# Editing a nanobody against a CBS domain-containing protein

The target is a CBS domain-containing protein from Actinomycetes, possibly one domain of a longer chain. The site combines a helix face, strand residues and acidic loops.

Target sequence: MTTARELMTSPAQCLSPDDTLVDAAKQLAQHDVGSMPVLENGRLVGVLTDRDIVVNGIAKGVDPASCSVRDVATRDVVCVDVDDDASVVAKVLADNQIRRVPVLDGDEVVGIVAQADVAVQMDVSTVGETVGAISEE

Starting nanobody: QLQLVESGGGLVQAGGSMRLSCAASGSIYYFAMGWHRQAPGKQRELVAAISLEGTNYDDSVKGRFTISRDNTKNTVYLQMNSLKVEDTAVYYCARSYKINSPPDYWGQGTQVTVSS

In silico complex, binder last:
Amino acid sequence: MTTARELMTSPAQCLSPDDTLVDAAKQLAQHDVGSMPVLENGRLVGVLTDRDIVVNGIAKGVDPASCSVRDVATRDVVCVDVDDDASVVAKVLADNQIRRVPVLDGDEVVGIVAQADVAVQMDVSTVGETVGAISEE
Amino acid sequence: QLQLVESGGGLVQAGGSMRLSCAASGSIYYFAMGWHRQAPGKQRELVAAISLEGTNYDDSVKGRFTISRDNTKNTVYLQMNSLKVEDTAVYYCARSYKINSPPDYWGQGTQVTVSS
């Protein structure tokens, strides 16, 4: 059974609440991701998305060179555990309409699972079953 | 695989008190934890839930039951006071991602029997 530990990317690339929106945007671009966890003193305190920067920052007229992640980030975090099954991770992503979810080992963020990581696992399994059934006929 | 192990159930007389415990094999801090119960022939129903955002109780137990947790021990408790025969059920511990989300992991349950 594939778990979040096997699906995740490690280490987790994370932001500080004190980073500016410009700093955060550069990190999102550098890592080619739409979101990052926000850690304060090693604890998960939120998530920042590119949508947060646009909708809650730029659209509201903030100066992204001086506005901090703390002021814009979503504080209602959703996470999974390293030992959660891939099916549970997929459900969490779908139910919360998010593309990336932090992975915890205890209280520590140890990785990230992206929707693509789960989709690749499911896609390979589904294609193999379909091709097998057709080929036998 | 997260494991949830309930304990503390048993036989108690109506009007009595009982405390249930649920030990989790992993951290519960960022998750919603809940107690559900299932009486014979009935559907499983949520009794109480706790998360960082607060607590939630079924109306039938408000004022009698208290949910709490100890994040350092990864343990959730249900203190049940003024027990009624109608509280007789198997009590299950559950984890969900938010209080209003369906549970994704369940314990095996502990029997609570309230005699008159």

All structures and changes in binding here come from prediction, not measurement. Numbering runs sequentially along each chain, without an antibody scheme. Each trial is compared with the parent sequence, the best design so far.

## Trial 1: p.Tyr30Leu

In CDR1, p.Tyr30Leu is expected to reduce affinity sharply. The tyrosine hydrogen-bonds to the backbone of target Leu44 and nestles among Leu44, Val77, Cys79 and Leu104. With leucine, the nanobody cannot be placed reliably, suggesting that hydrophobicity alone does not replace a polar aromatic side chain.

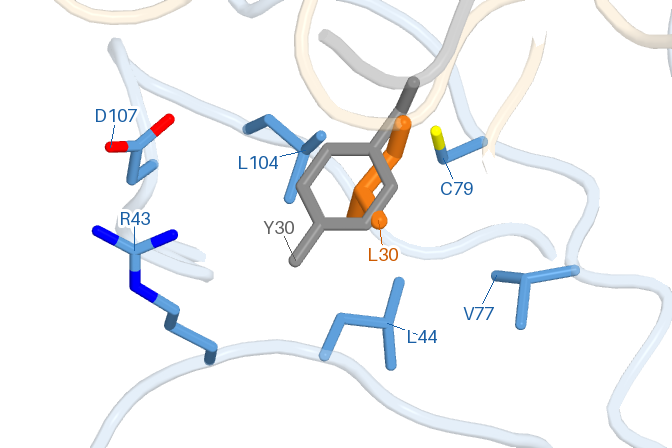
The p.Tyr30Leu edit (old side chain gray, new orange) near target Leu44, Val77, Cys79 and Leu104 (blue). These views use one predicted model apiece and draw its polar contacts as dashes; the discussion ignores those that don't recur across predictions.

## Trial 2: p.Tyr29Ser

The p.Tyr29Ser variant scores above the parent sequence and replaces it. Tyrosine only grazes target Asp107, whereas serine hydrogen-bonds to it. The shorter side chain probably puts its hydroxyl at a better distance from the carboxylate.

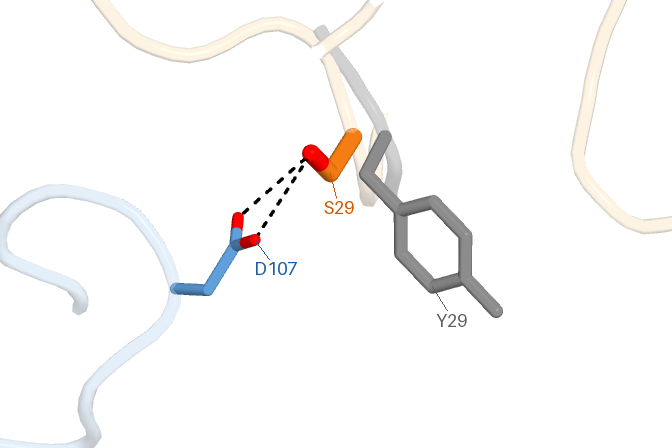
The p.Tyr29Ser edit beside target Asp107.

## Trial 3: p.Tyr30Phe and p.Tyr97Phe

Together, p.Tyr30Phe and p.Tyr97Phe score far below the parent sequence. Binder Tyr30 hydrogen-bonds to the target's Leu44 backbone, and Tyr97 in CDR3 rests against target Val92. Removing both hydroxyls leaves no dependable binding mode, though neither edit can be blamed individually.

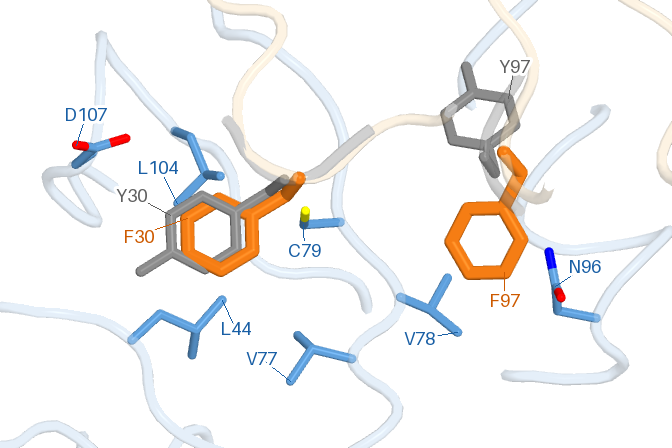
The p.Tyr30Phe and p.Tyr97Phe edits with target Leu44, Val78, Cys79 and Asn96.

## Trial 4: p.Asn100Arg

Predicted affinity is essentially unchanged by p.Asn100Arg, and the edit is not kept. Neither side chain makes lasting contact with the target, so the added CDR3 charge apparently finds no partner.

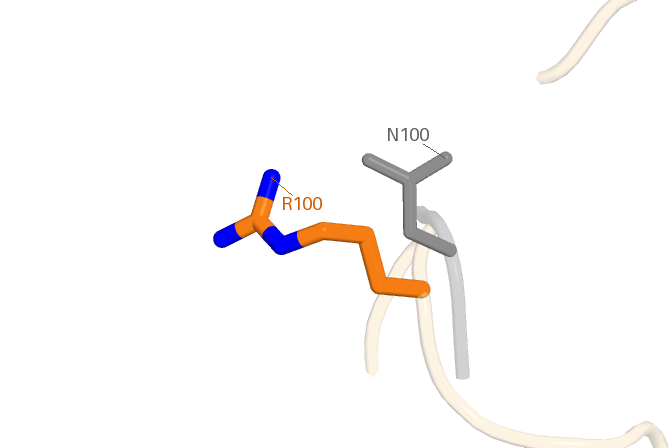
The p.Asn100Arg edit, with no target residue close enough to draw.

## Trial 5: p.Ser27Asn

A large drop in affinity is expected from p.Ser27Asn. Serine lies against target Gly106 and hydrogen-bonds to Asp107, while the asparagine variant has no convincing placement. Its larger amide may not fit so close to the loop.

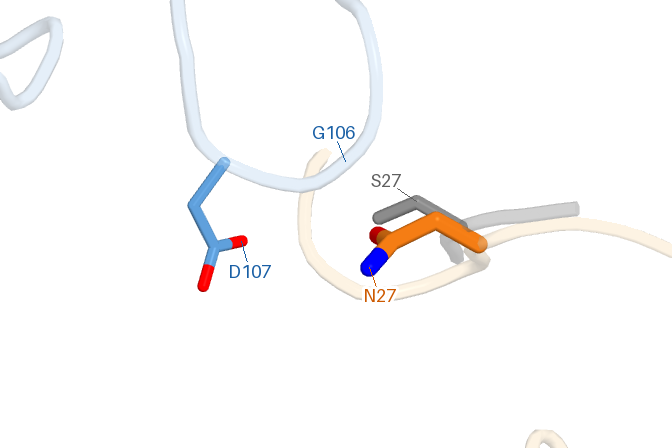
The p.Ser27Asn edit beside target Gly106 and Asp107.

## Trial 6: p.Ser27Tyr and p.Tyr105His

Combining p.Ser27Tyr with p.Tyr105His scores far below the parent sequence. Binder Ser27 meets target Gly106 and Asp107, while Tyr105 in CDR3 touches target Asp84 and Val88 and hydrogen-bonds to Asp84 and the Asp85 backbone. The edited complex is uncertain, perhaps through crowding at one position, lost reach at the other, or both.

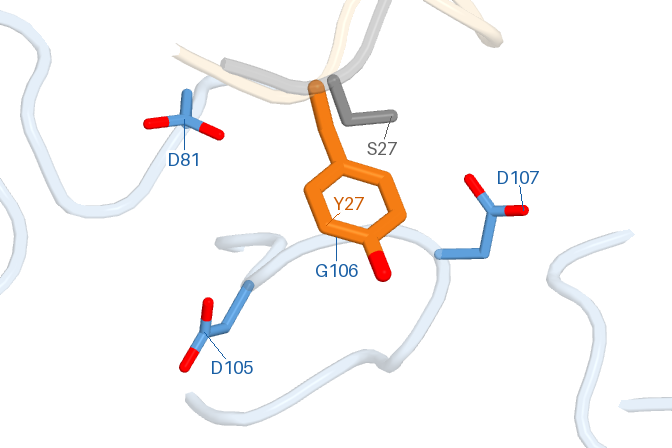
The p.Ser27Tyr edit, overlaid on the earlier pose, near target Asp81, Gly106 and Asp107.

## Trial 7: p.Phe31Leu

The CDR1 edit p.Phe31Leu is expected to reduce affinity greatly. Phenylalanine covers target Cys79, Val80 and Asp81, but no reliable arrangement emerges with leucine. A broad, flat ring plausibly matches this loop better than a branched chain.

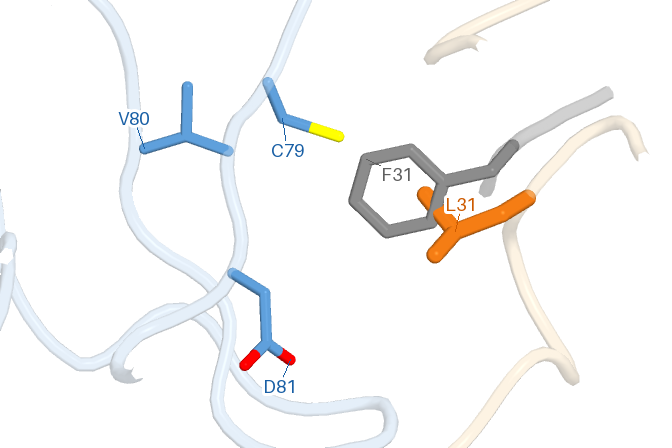
The p.Phe31Leu edit with target Cys79, Val80 and Asp81.

## Trial 8: p.Asp104Gly

With p.Asp104Gly, the design scores far below the parent sequence. The aspartate leans on target Val88, and the glycine variant cannot be positioned with confidence. Glycine removes the contacting side chain and may also loosen CDR3.

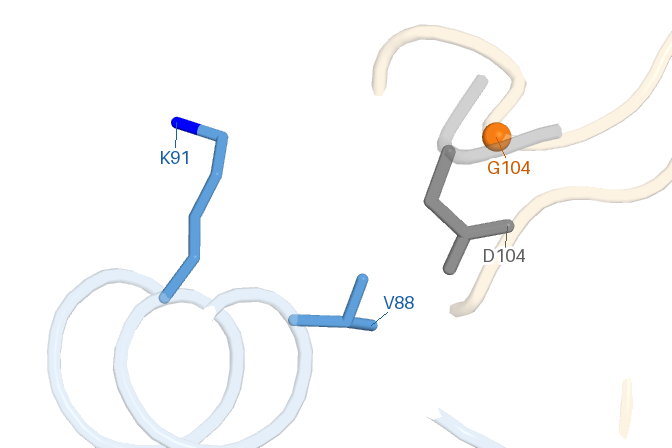
The p.Asp104Gly edit near target Val88 and Lys91.

## Trial 9: p.Pro102Tyr and p.Tyr105Lys

The pair p.Pro102Tyr and p.Tyr105Lys is expected to reduce affinity steeply. Proline brushes target Lys91, and tyrosine engages target Asp84, Asp85 and Val88; afterwards, the binding mode is unclear. Lysine's charge might seem suited to that acidic loop, but losing the aromatic ring or proline's rigidity could outweigh it.

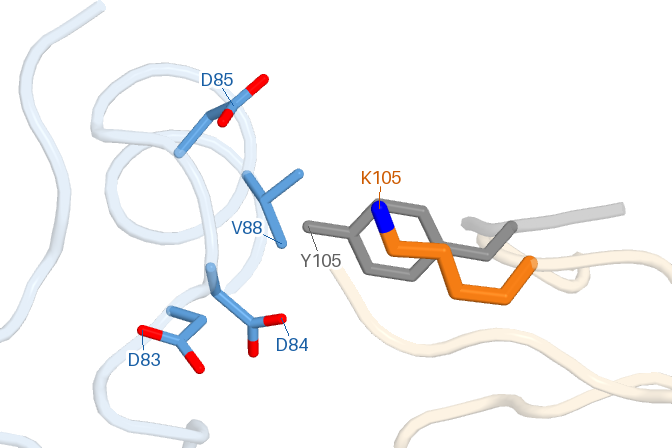
The p.Tyr105Lys edit near target Asp84, Asp85 and Val88.

## Trial 10: p.Asn100Asp

The p.Asn100Asp variant scores level with the parent sequence, which stays. Like asparagine and arginine, aspartate has no persistent target contact. Tolerance of either charge suggests that this position lies outside the interface.

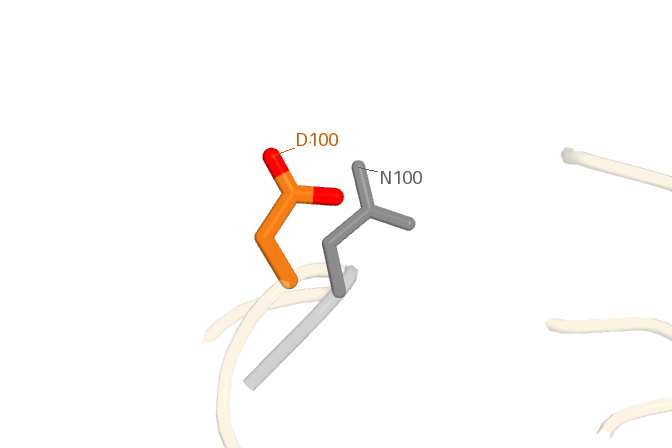
The p.Asn100Asp edit, with no target residue within drawing range.

## Trial 11: p.Tyr97Asp and p.Lys98Ser

Predicted affinity falls heavily with p.Tyr97Asp and p.Lys98Ser. They remove the ring touching target Val92 and the charge paired with target Asp76, leaving no trustworthy complex. Either loss could matter, as could making CDR3 more negative beside an acidic surface.

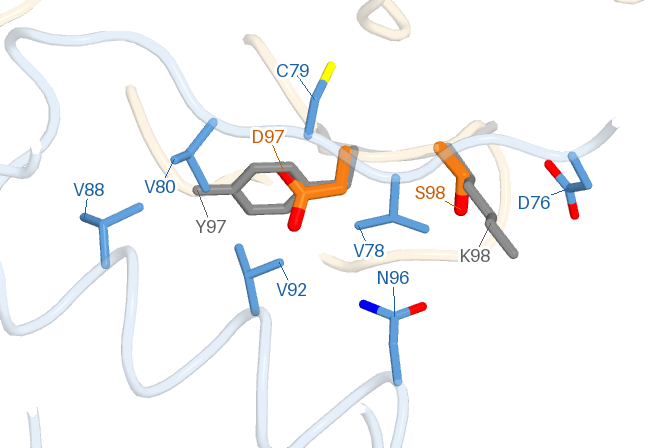
The p.Tyr97Asp and p.Lys98Ser edits, overlaid on the earlier pose, near target Asp76, Val78 and Val92.

## Trial 12: p.Asp104Arg

Reversing a charge with p.Asp104Arg scores far below the parent sequence. Aspartate contacts target Val88, whereas arginine leaves the nanobody's position unresolved. It may be too long for the space, or repelled by target Lys91.

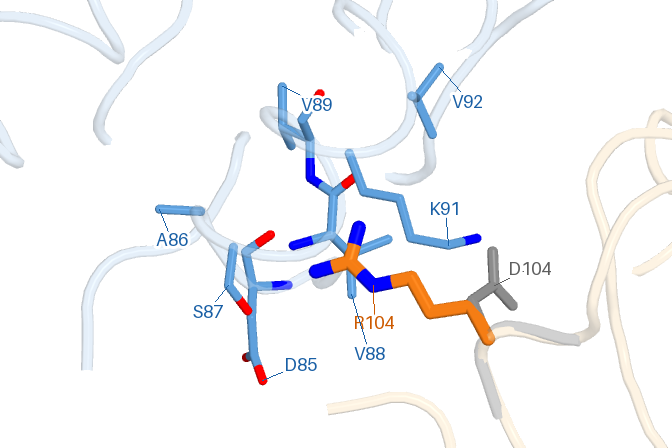
The p.Asp104Arg edit, overlaid on the earlier pose, near target Val88, Lys91 and Val92.

## Trial 13: p.Pro102Asp and p.Tyr105His

Jointly, p.Pro102Asp and p.Tyr105His are expected to reduce affinity severely. The proline lightly touches target Lys91, and the tyrosine hydrogen-bonds to target Asp84 and Asp85. Aspartate could in principle pair with that lysine, but no reliable structure supports this, and the edits' effects cannot be separated here.

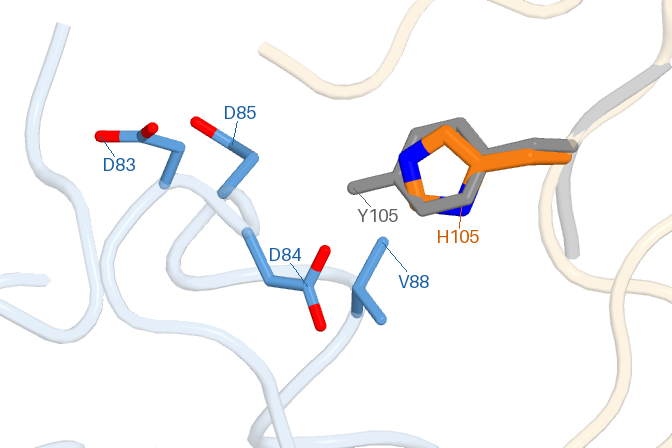
The p.Tyr105His edit near target Asp83, Asp84, Asp85 and Val88.

## Trial 14: p.Tyr105His

Alone, p.Tyr105His scores far below the parent sequence. Tyrosine's contacts with target Asp84, Asp85 and Val88 give way to an uncertain placement, probably because histidine lacks the same reach. This edit could account for trials 6 and 13, although its partners there are not thereby shown to be harmless.

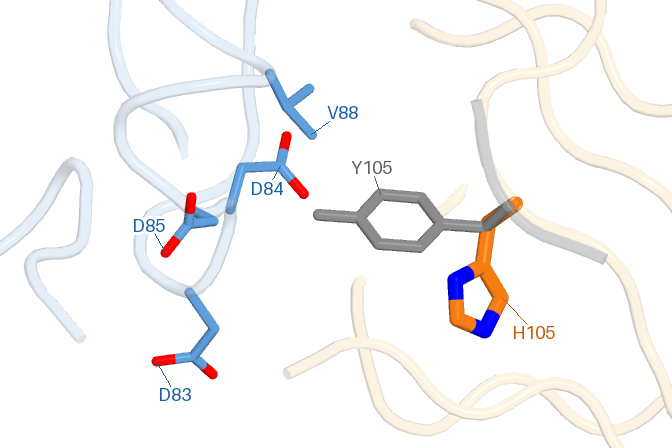
The p.Tyr105His edit beside target Asp84, Asp85 and Val88.

## Trial 15: p.Tyr30His

The p.Tyr30His edit is expected to reduce affinity. Histidine still touches target Leu104 but loses tyrosine's contacts with Leu44, Cys79 and Asp107, including the backbone hydrogen bond. Elsewhere, binder Tyr97 gains contact with target Val78, while binder Ser27 loses its bond to Asp107. The smaller ring seems a partial substitute, less damaging than leucine.

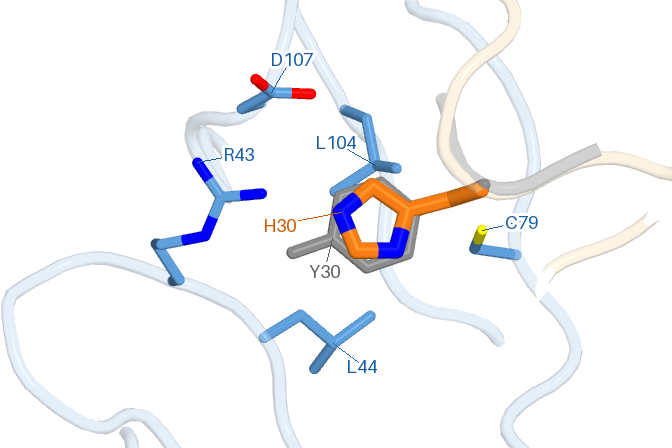
The p.Tyr30His edit among target Leu44, Cys79, Leu104 and Asp107.

## Trial 16: p.Asp104Leu

An enhancement in affinity is expected from p.Asp104Leu, which joins p.Tyr29Ser in the parent sequence. Where aspartate meets target Val88, leucine lies against target Lys91. A medium-sized hydrophobic side chain may suit the lysine's hydrocarbon stem, with glycine too small and arginine too long or too positive. The gain comes despite lost contacts between binder Tyr30 and target Cys79, and binder Tyr105 and target Val88.

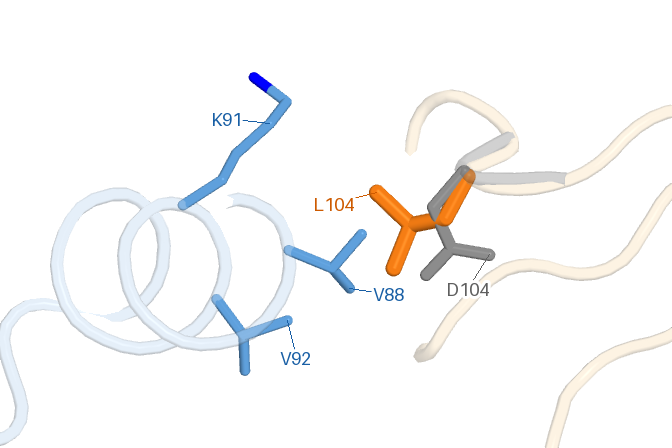
The p.Asp104Leu edit near target Val88, Lys91 and Val92.

## Trial 17: p.Ser51Lys and p.Glu53Asp

In CDR2, p.Ser51Lys with p.Glu53Asp scores far above the parent sequence, and both are carried forward. Serine has no stable target contact, but lysine lies against target Asp76, forms a salt bridge with it and hydrogen-bonds to the Val77 backbone. Glutamate holds a like charge near Asp76, while the shorter aspartate makes no regular contact. Added attraction and relieved repulsion may both contribute, as neither edit is tested alone.

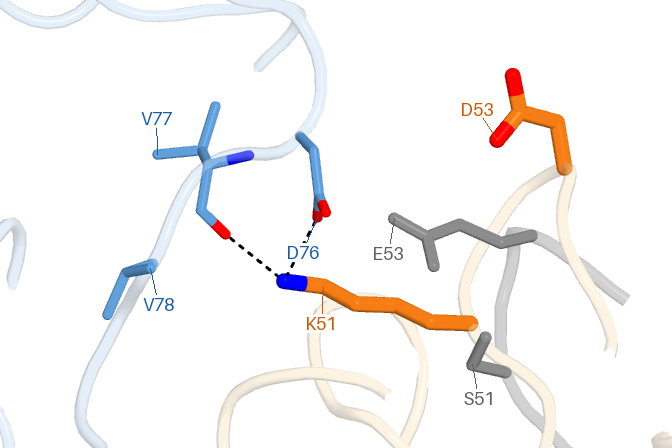
The p.Ser51Lys and p.Glu53Asp edits with target Asp76, Val77 and Val78.

## Trial 18: p.Tyr105His

On the updated parent sequence, p.Tyr105His is again expected to reduce affinity sharply. Tyrosine hydrogen-bonds to target Asp84, which histidine scarcely reaches, and binder Tyr97 loses contact with target Asp95. The gains elsewhere apparently do not make this tyrosine dispensable.

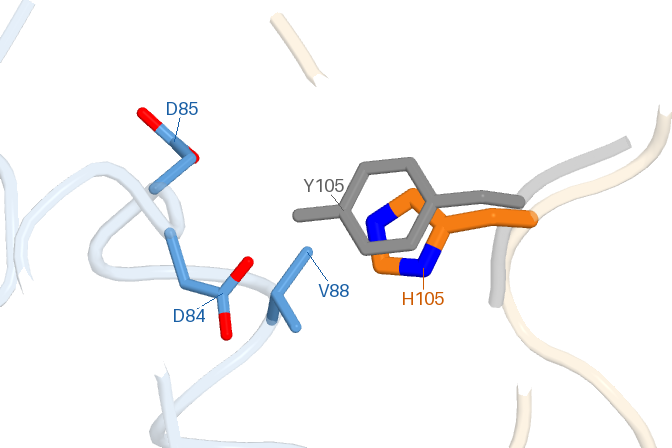
The p.Tyr105His edit with target Asp84, Asp85 and Val88.

## The resulting design

The best design carries p.Tyr29Ser, p.Ser51Lys, p.Glu53Asp and p.Asp104Leu. It scores far above the start, and its interface is predicted with confidence.

Final sequence: QLQLVESGGGLVQAGGSMRLSCAASGSISYFAMGWHRQAPGKQRELVAAIKLDGTNYDDSVKGRFTISRDNTKNTVYLQMNSLKVEDTAVYYCARSYKINSPPLYWGQGTQVTVSS

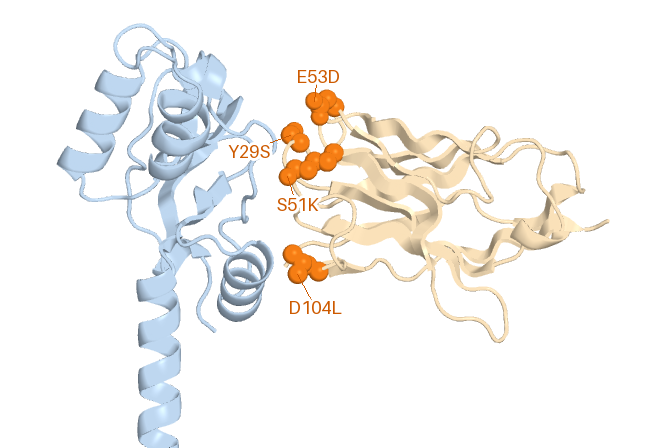
The whole final complex, with the target pale blue, the binder pale orange and side chains that differ from the start as orange spheres.

## What this target wants from a binder

In CDR1, the predictions favor small hydrogen-bonding side chains, Ser27 and Ser29, facing target Asp107. Beside them they favor large aromatics: Tyr30 against target Leu44 and Leu104, and Phe31 across target Cys79 to Asp81. In CDR2, the preferred combination is a positive Lys51 at target Asp76 with the shorter Asp53.

In CDR3, they favor a hydrophobic binder Leu104 against target Val88 and Lys91, and Tyr105 reaching target Asp84. Binder Arg95, never edited, forms a salt bridge with that same aspartate. In the final model, binder Tyr97 touches target Val78, Val92 and Asn96 and hydrogen-bonds to Asp95, while binder Lys98 meets Val78. Both seem worth keeping, though they are tested only in paired edits.

Binder position 100 tolerates either charge. The predictions argue against enlarging Ser27, shrinking the rings at 30, 31 or 105, and placing glycine or arginine at 104.